# Antibody Fv design against a bacterial protein-tyrosine-phosphatase

The target is a bacterial protein-tyrosine-phosphatase, an enzyme that removes phosphate from phosphotyrosine.

Target sequence: MKILFVCLGNICRSPAAEGVARVVVKELAEEITFDSAGLGNWHIGKPPHKPMRQVAAEKGYPIDDLSARQVKSTDFQEFDWIVAMDSSNLEELKRLKDLYGGKAQLSMLLDPKNHGQKDVPDPYYGDMDLFYESFGLIERAVPDFLRKL

Starting Fv: VH: EVQLQESGPSLVKPSQTLSLTCSVTGDIDEDLQPSWIRKFPGNKLEYMGYINYRDRTDYHPSLKSRISITRDTSKNQYYLQLNSVTTEDTATYYCASDWLDVWGAGTTVTVSS VL: DIVLTQSPATLSVTPGDSVSLSCRASQSVFILLHWYQQKSHESPRLLIKYASRLESGIPSRFSGSGSGTDFTLSINSVETEDFGMYFCQQSYENPYTFGGGTKLEIK

Here is the predicted structure of the unmutated complex.
Amino acid sequence: MKILFVCLGNICRSPAAEGVARVVVKELAEEITFDSAGLGNWHIGKPPHKPMRQVAAEKGYPIDDLSARQVKSTDFQEFDWIVAMDSSNLEELKRLKDLYGGKAQLSMLLDPKNHGQKDVPDPYYGDMDLFYESFGLIERAVPDFLRKL
Amino acid sequence: EVQLQESGPSLVKPSQTLSLTCSVTGDIDEDLQPSWIRKFPGNKLEYMGYINYRDRTDYHPSLKSRISITRDTSKNQYYLQLNSVTTEDTATYYCASDWLDVWGAGTTVTVSS
Amino acid sequence: DIVLTQSPATLSVTPGDSVSLSCRASQSVFILLHWYQQKSHESPRLLIKYASRLESGIPSRFSGSGSGTDFTLSINSVETEDFGMYFCQQSYENPYTFGGGTKLEIK
Repeated sequence: MKILFVCLGNICRSPAAEGVARVVVKELAEEITFDSAGLGNWHIGKPPHKPMRQVAAEKGYPIDDLSARQVKSTDFQEFDWIVAMDSSNLEELKRLKDLYGGKAQLSMLLDPKNHGQKDVPDPYYGDMDLFYESFGLIERAVPDFLRKL
Repeated sequence: EVQLQESGPSLVKPSQTLSLTCSVTGDIDEDLQPSWIRKFPGNKLEYMGYINYRDRTDYHPSLKSRISITRDTSKNQYYLQLNSVTTEDTATYYCASDWLDVWGAGTTVTVSS
Repeated sequence: DIVLTQSPATLSVTPGDSVSLSCRASQSVFILLHWYQQKSHESPRLLIKYASRLESGIPSRFSGSGSGTDFTLSINSVETEDFGMYFCQQSYENPYTFGGGTKLEIK
């Protein structure tokens, strides 16, 4: 089972989700591998954004070794699930899946029924409170997503 | 805040190498990845490429055979070299921050005999 | 390369007029389209990121819209300081490309 987390830049939300998933999966008796990617191209090669690295490390999910990359056509063939951080991400992923085909199923990370909202806020332009808020949503939602597989 | 300033010759002869320096001052993030952009006569802008903070480069395909972007992090300087220039390389050359949100003042380079 | 086509090439207006500048991409760039202003003898100035996000310090009379292939920069009640060149730029695919520009000039 292979899961790809996707946000716009791959420096805040999606690497956070990958970090949480890699820790949480150790408590599951299943072989699941994770990656993250961005729809945009501005941040390729960069580590996660410094405030997000700080929050992730504080909460026990180190992500400092991750490097941003862009979503590619082969991701739709290689991954079983591609998971969007927000509705805008999901709309673009649907367009790309129509274009490239592939086995990957598309989903939102959050479920409004369980998490109270559909989108993980993009914290990039926000203050530290927004980084904690976005990370908190991801920290709750990733285990919920994995249990439902 | 970050500030960028280009420097180098204003006149280069055809077939020579154009060498420019981008000097960066102010609040410099350790993951800074300045880009080089040029503006031709007639207002056409061309993204040339950049070097990332791990020394990997990404160049415009049409320039790949003759462009080199390097850096010296101890000096906070980024260097552009363009080999085998022609009159078609006459332009104003800019360096800019990652998001292309902060630009240098630009330096006009004329390629002429 | 993704071609960005800006129209009109020149737009002559009186201060106080409201205007829209068009940028069309040769293929989808999602929301990864950005707008710059450049006045004579100055560097480009970023106005809008991600099609619609107003950059800090830019007056609220500027706005952007669109996604995919069709994008619009709007200026509500043009001021004398707004005259100059406007460029769109995409960051969806390498190489990054710029539009040919729209010149906003006084009538």

The site consisted mostly of target loops: Leu8, the stretch from Leu39 to Pro47, Gln70, Tyr124 and Tyr125. Helical residues, including Ser88, Glu92 and Arg95, lay alongside.

Binding was never measured, and all structures and outcomes here are computed predictions. Binder residues carry a VH or VL label, and numbering is sequential along each chain rather than by an antibody scheme. A script chose the substitutions, and each variant was built on and compared with the incumbent, the best design at that point.

## 1. VL N94S

Modelling VL N94S suggested better binding to the target. In CDR-L3, VL Asn94 had hydrogen-bonded to target Asn41, which the shorter serine only grazed. That bond was apparently dispensable, though the contacts did not explain the gain. The variant became the incumbent.

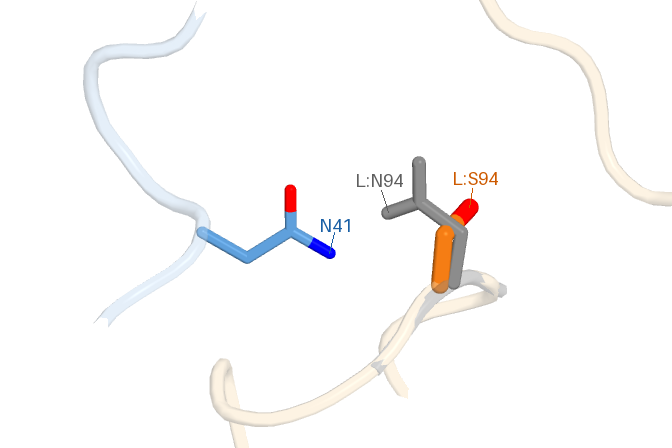
VL N94S beside target Asn41, with the old side chain in gray, the new one in orange and target residues in blue. Each close-up shows one of several predicted models, with close polar atoms joined by dashes; the discussion ignores those that don't recur across predictions.

## 2. VL K49M and Y92I

VL K49M with Y92I greatly weakened predicted affinity, and the variant could not be placed reliably on the target. Framework residue VL Lys49 had hydrogen-bonded to target Tyr125. VL Tyr92 in CDR-L3 had bonded to target Glu92 and Arg95, and through its backbone to Gln70. Neither new side chain offered comparable polar chemistry, a plausible cause, but their effects could not be separated. Both were dropped.

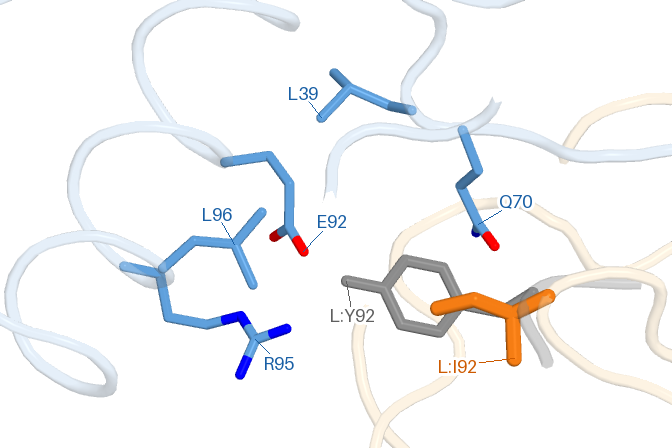
VL Y92I with target Leu39, Gln70, Glu92, Arg95 and Leu96.

## 3. VL L32F

With VL L32F applied, the hold on the target was predicted to strengthen. VL Leu32 in CDR-L1 had rested on target Leu8 and Gly40, and phenylalanine covered Leu39 as well. VL Ile31 also came to lie against target Leu8, and VL Tyr96 gained a hydrogen bond to Asn41. The broader ring probably filled this nonpolar patch more completely. The substitution was kept.

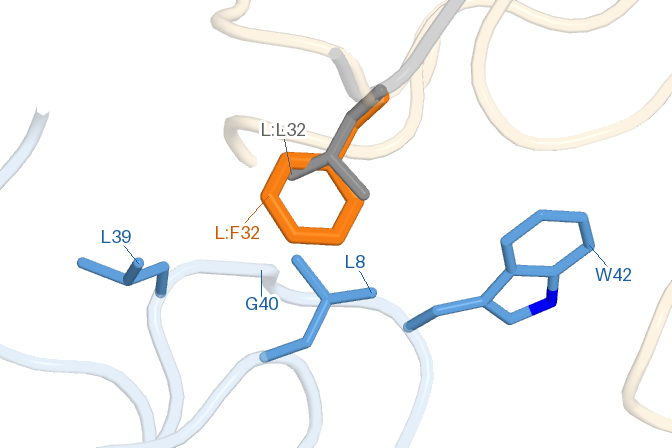
VL L32F with target Leu8, Leu39, Gly40 and Trp42.

## 4. VL F32Y

The computed effect of VL F32Y on binding was strongly unfavorable. No trustworthy binding arrangement emerged, whereas VL Phe32 had nestled against target Leu8, Leu39 and Gly40. Tyrosine adds only a hydroxyl, so the patch probably lacked either room or a polar partner for that group. Phenylalanine stayed.

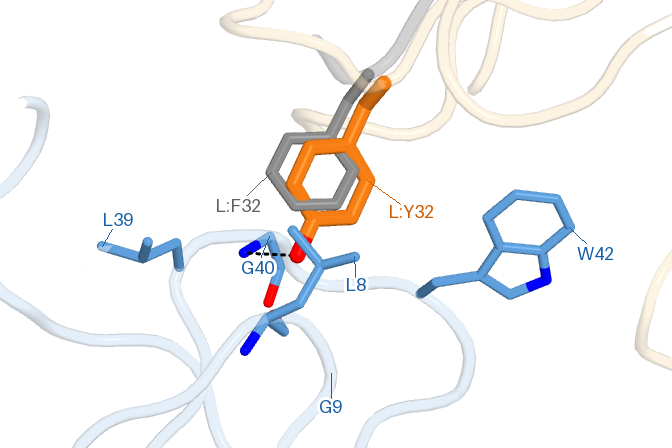
VL F32Y with target Leu8, Gly9, Leu39, Gly40 and Trp42.

## 5. VH W99E and VL Y96F

Together, VH W99E and VL Y96F were expected to strengthen the complex. VH Trp99 in CDR-H3 had leaned on target Trp42, His43 and Tyr124. Glutamate still lay against Trp42 and His43 while hydrogen-bonding to His43 and Tyr124, whose polar groups may suit a carboxylate.

In CDR-L3, VL Phe96 gave up the tyrosine's hydrogen bonds to target Asn41 but packed against both Asn41 and Trp42. Both substitutions were carried forward, with their individual shares unknown.

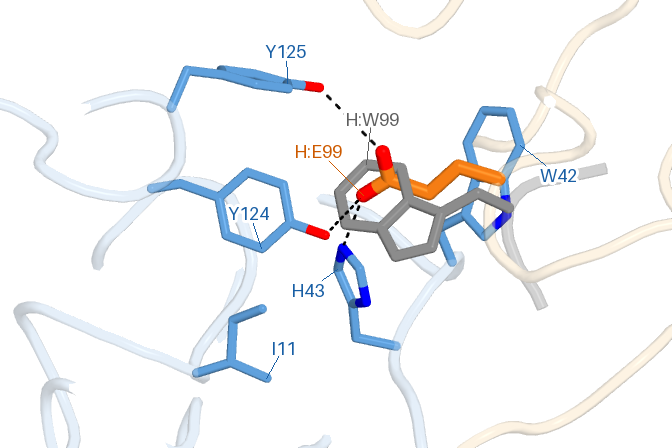
VH W99E with target Ile11, Trp42, His43, Tyr124 and Tyr125.

## 6. VH D31E

Against the incumbent, VH D31E was predicted to bind about equally well. The longer CDR-H1 side chain retained aspartate's contact with target Pro47 and reached Arg53 to form a salt bridge. Exposed ion pairs often yield little because they compete with water, which may have applied here. The incumbent stood.

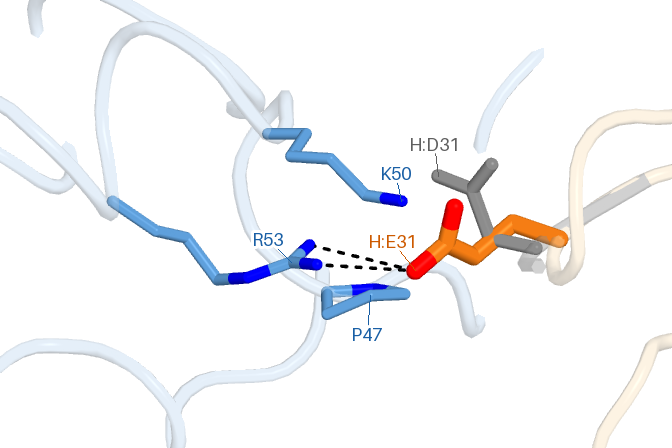
VH D31E with target Pro47, Lys50 and Arg53.

## 7. VL K49H

Modelling VL K49H suggested essentially unchanged binding. VL Lys49 only brushed target Tyr125 in this incumbent, whereas histidine hydrogen-bonded to it. Elsewhere, VH Asp31 lost contact with target Pro47. The position seemed to tolerate another polar side chain without net benefit, and lysine was retained.

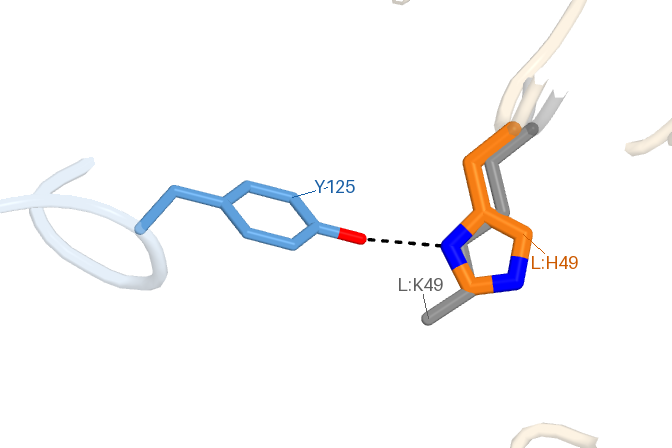
VL K49H beside target Tyr125.

## 8. VH D31Y, VL F32L and VL F96Y

The combination of VH D31Y, VL F32L and VL F96Y weakened predicted affinity. VH Tyr31 still touched target Pro47, and VL Tyr96 still met Asn41 and Trp42. VL Leu32, however, reached only Gly40, losing Leu8 and Leu39.

VL Lys49 gained contact with target Trp42, but VL Ile31 left Leu8, the backbone bond from VL Ser91 to Asn41 broke, and VH Glu30 lost a salt bridge to Arg53. Given variant 3, the return to leucine probably contributed, although it was not isolated here. None of the substitutions was kept.

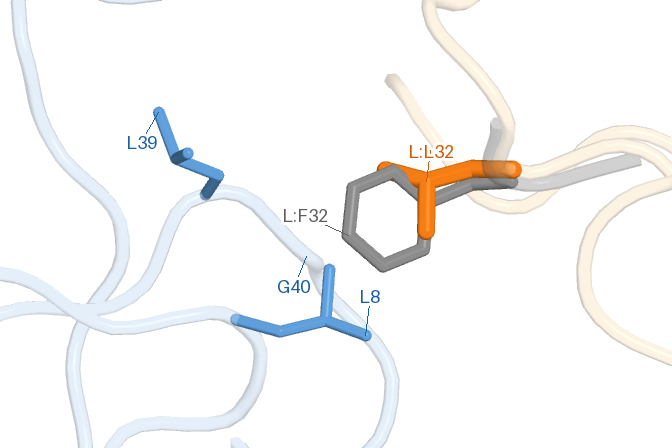
VL F32L with target Leu8, Leu39 and Gly40.

## 9. VH Y50V, VL F30H and VL Q89T

With VH Y50V, VL F30H and VL Q89T applied, binding was predicted to persist roughly unchanged. VH Tyr50 in CDR-H2 and VL Gln89 in CDR-L3 had only skimmed target Ile44 and Trp42, respectively, and their smaller replacements made no lasting contact.

VL Phe30 in CDR-L1 had spanned target Leu8, Leu39, Ser88 and Glu92. Histidine left the leucines, stayed on Glu92 and hydrogen-bonded to Ser88, while VH Arg54 gained a bond to target Ser67. These polar gains may have offset the lost packing. The incumbent remained.

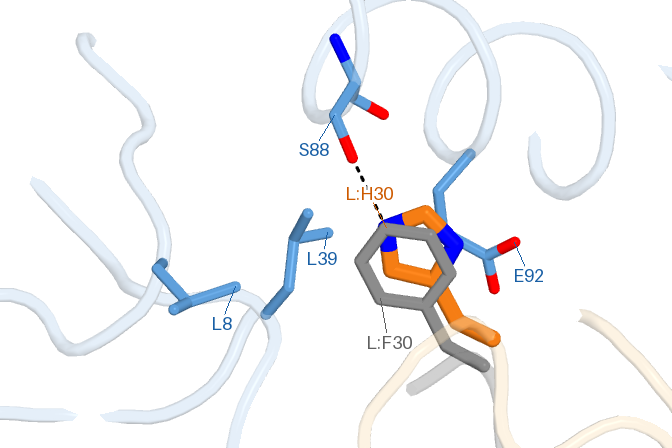
VL F30H with target Leu8, Leu39, Ser88 and Glu92.

## 10. VH D31E, VH L100F and VL K49R

The computed effect of VH D31E, VH L100F and VL K49R on binding was favorable. VH Glu31 again added a salt bridge to target Arg53. VL Arg49 both hydrogen-bonded to target Tyr125 and lay against it, as a flat guanidinium group can with an aromatic ring.

In CDR-H3, VH Phe100 touched target Trp42 more lightly than leucine had, and VL Tyr92 lost its bond to target Glu92. Since VH D31E alone had been neutral, the gain probably involved the other substitutions or their combination. All three entered the incumbent.

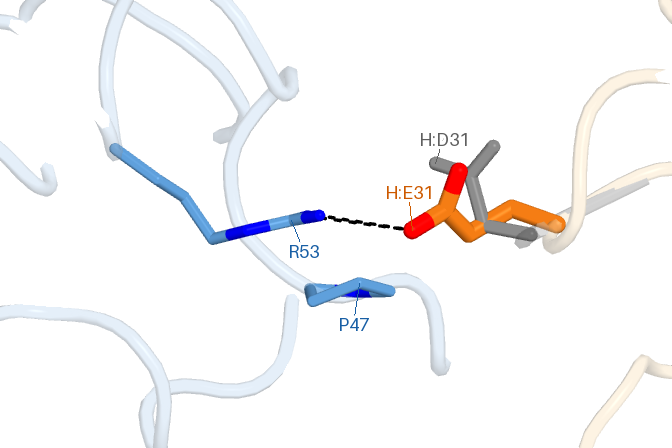
VH D31E with target Pro47 and Arg53.

## 11. VL Y50W

VL Y50W was expected to weaken the complex. Like the tyrosine, tryptophan at this CDR-L2 position sat against target Leu8 and Tyr125, and VH Tyr53 gained contact with target Lys46. The contacts offered no explanation for the decline, though the larger ring may have fitted awkwardly. Tyrosine stayed.

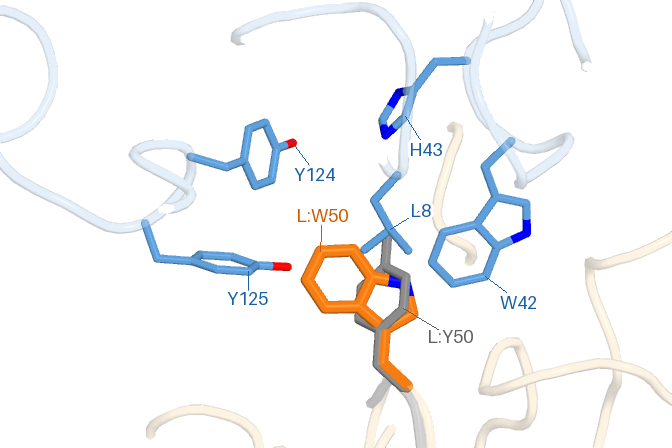
VL Y50W with target Leu8, Trp42, His43, Tyr124 and Tyr125.

## 12. VL V29I and R49K

Relative to the incumbent, VL V29I with R49K was predicted to make about as good a binder. Neither valine nor isoleucine at VL position 29 in CDR-L1 engaged the target consistently. VL Lys49 preserved the hydrogen bond to target Tyr125 without arginine's packing, and VH Glu99 lost its bond to Tyr124. Arginine therefore did not appear essential, though the variant was not adopted.

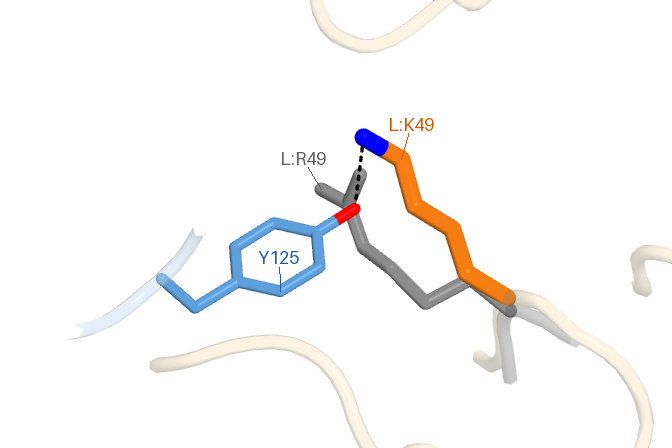
VL R49K beside target Tyr125.

## 13. VH D58Y and VL R49K

Modelling VH D58Y with VL R49K suggested poorer binding. In CDR-H2, VH Asp58 had stayed clear of the target, while tyrosine reached Ile44. VH Tyr50 and Asn52 gained bonds to the target backbone at Ile44 and Gly45, respectively, and VH Tyr53 met Lys46.

VL Lys49 again bonded to target Tyr125 without packing on it, and the bond from VH Glu99 to Tyr124 was again lost. Because variant 12 had tolerated those losses, VH D58Y was the likelier cause, despite the added contacts. Both substitutions were discarded.

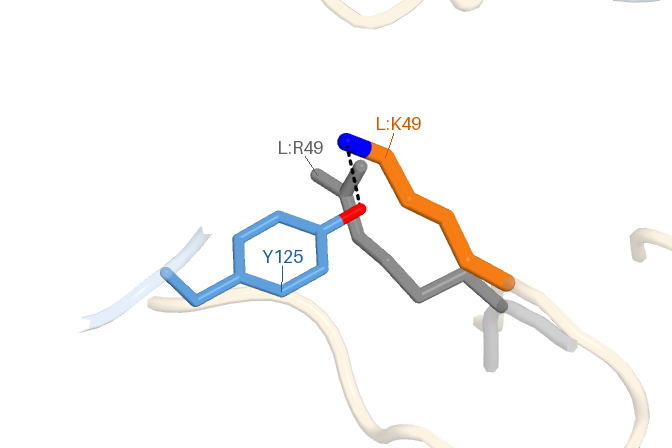
VL R49K next to target Tyr125.

## 14. VL F30N, R53G and S91K

VL F30N, R53G and S91K together sharply weakened predicted affinity, leaving no dependable model of the complex. VL Phe30 had covered target Leu8, Leu39, Ser88 and Glu92, and VL Arg53 in CDR-L2 had rested on Tyr125. VL Ser91 in CDR-L3 had fitted against Trp42 and shared a backbone hydrogen bond with Asn41. Lost packing or a long, charged lysine crowding Trp42 could each have been responsible. The incumbent was retained.

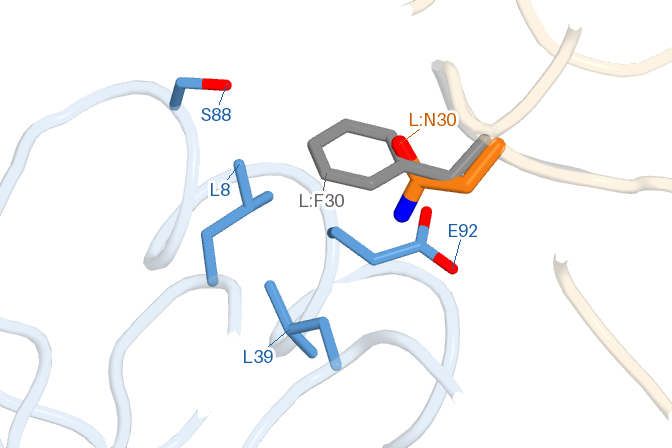
VL F30N, with the variant laid onto the earlier design's pose, near target Leu8, Leu39, Ser88 and Glu92.

## Final design

Variant 10 was the best overall, with a confidently modelled interface and far better predicted binding than the starting Fv. It carried VH D31E, W99E and L100F, and VL L32F, K49R, N94S and Y96F.

Final Fv: VH: EVQLQESGPSLVKPSQTLSLTCSVTGDIDEELQPSWIRKFPGNKLEYMGYINYRDRTDYHPSLKSRISITRDTSKNQYYLQLNSVTTEDTATYYCASDEFDVWGAGTTVTVSS VL: DIVLTQSPATLSVTPGDSVSLSCRASQSVFIFLHWYQQKSHESPRLLIRYASRLESGIPSRFSGSGSGTDFTLSINSVETEDFGMYFCQQSYESPFTFGGGTKLEIK

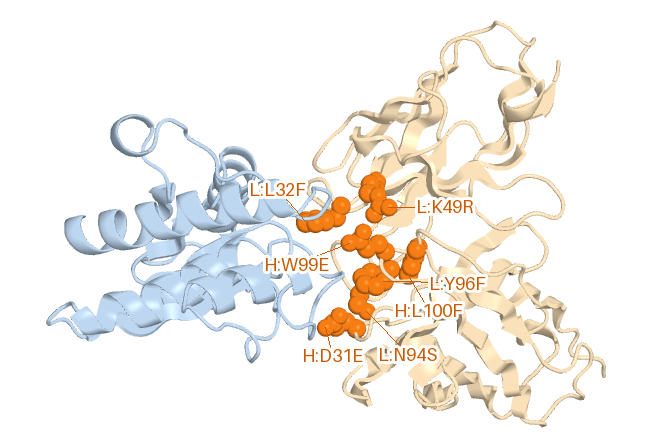
The whole final complex, with the target in pale blue, the binder in pale orange and side chains that differ from the start as orange spheres.

## What the target wants from a binder

The predictions favored nonpolar cover over target Leu8, Leu39 and Gly40, most clearly from phenylalanine at VL 32, flanked by VL Phe30 and Ile31. Target Trp42 was surrounded by VL His34, Gln89, Ser91 and Phe96 and by VH Glu99. Backbone bonds linked VL Ser91 to target Asn41 and VL Tyr92 to Gln70.

Near target His43, Tyr124 and Tyr125, the models favored glutamate at VH 99 (tested together with VL Phe96), tyrosine at VL 50 and a hydrogen-bonding side chain at VL 49. VH Asp98 and Glu31 paired with target Lys46 and Arg53, although the latter bridge brought no predicted gain alone.

The predictions argued against tyrosine at VL 32, tryptophan at VL 50 and probably tyrosine at VH 58. They also disfavored making VL 49 and 92 both aliphatic, and combining lysine at VL 91 with smaller residues at VL 30 and 53. Extra contacts alone did not reliably improve predicted binding.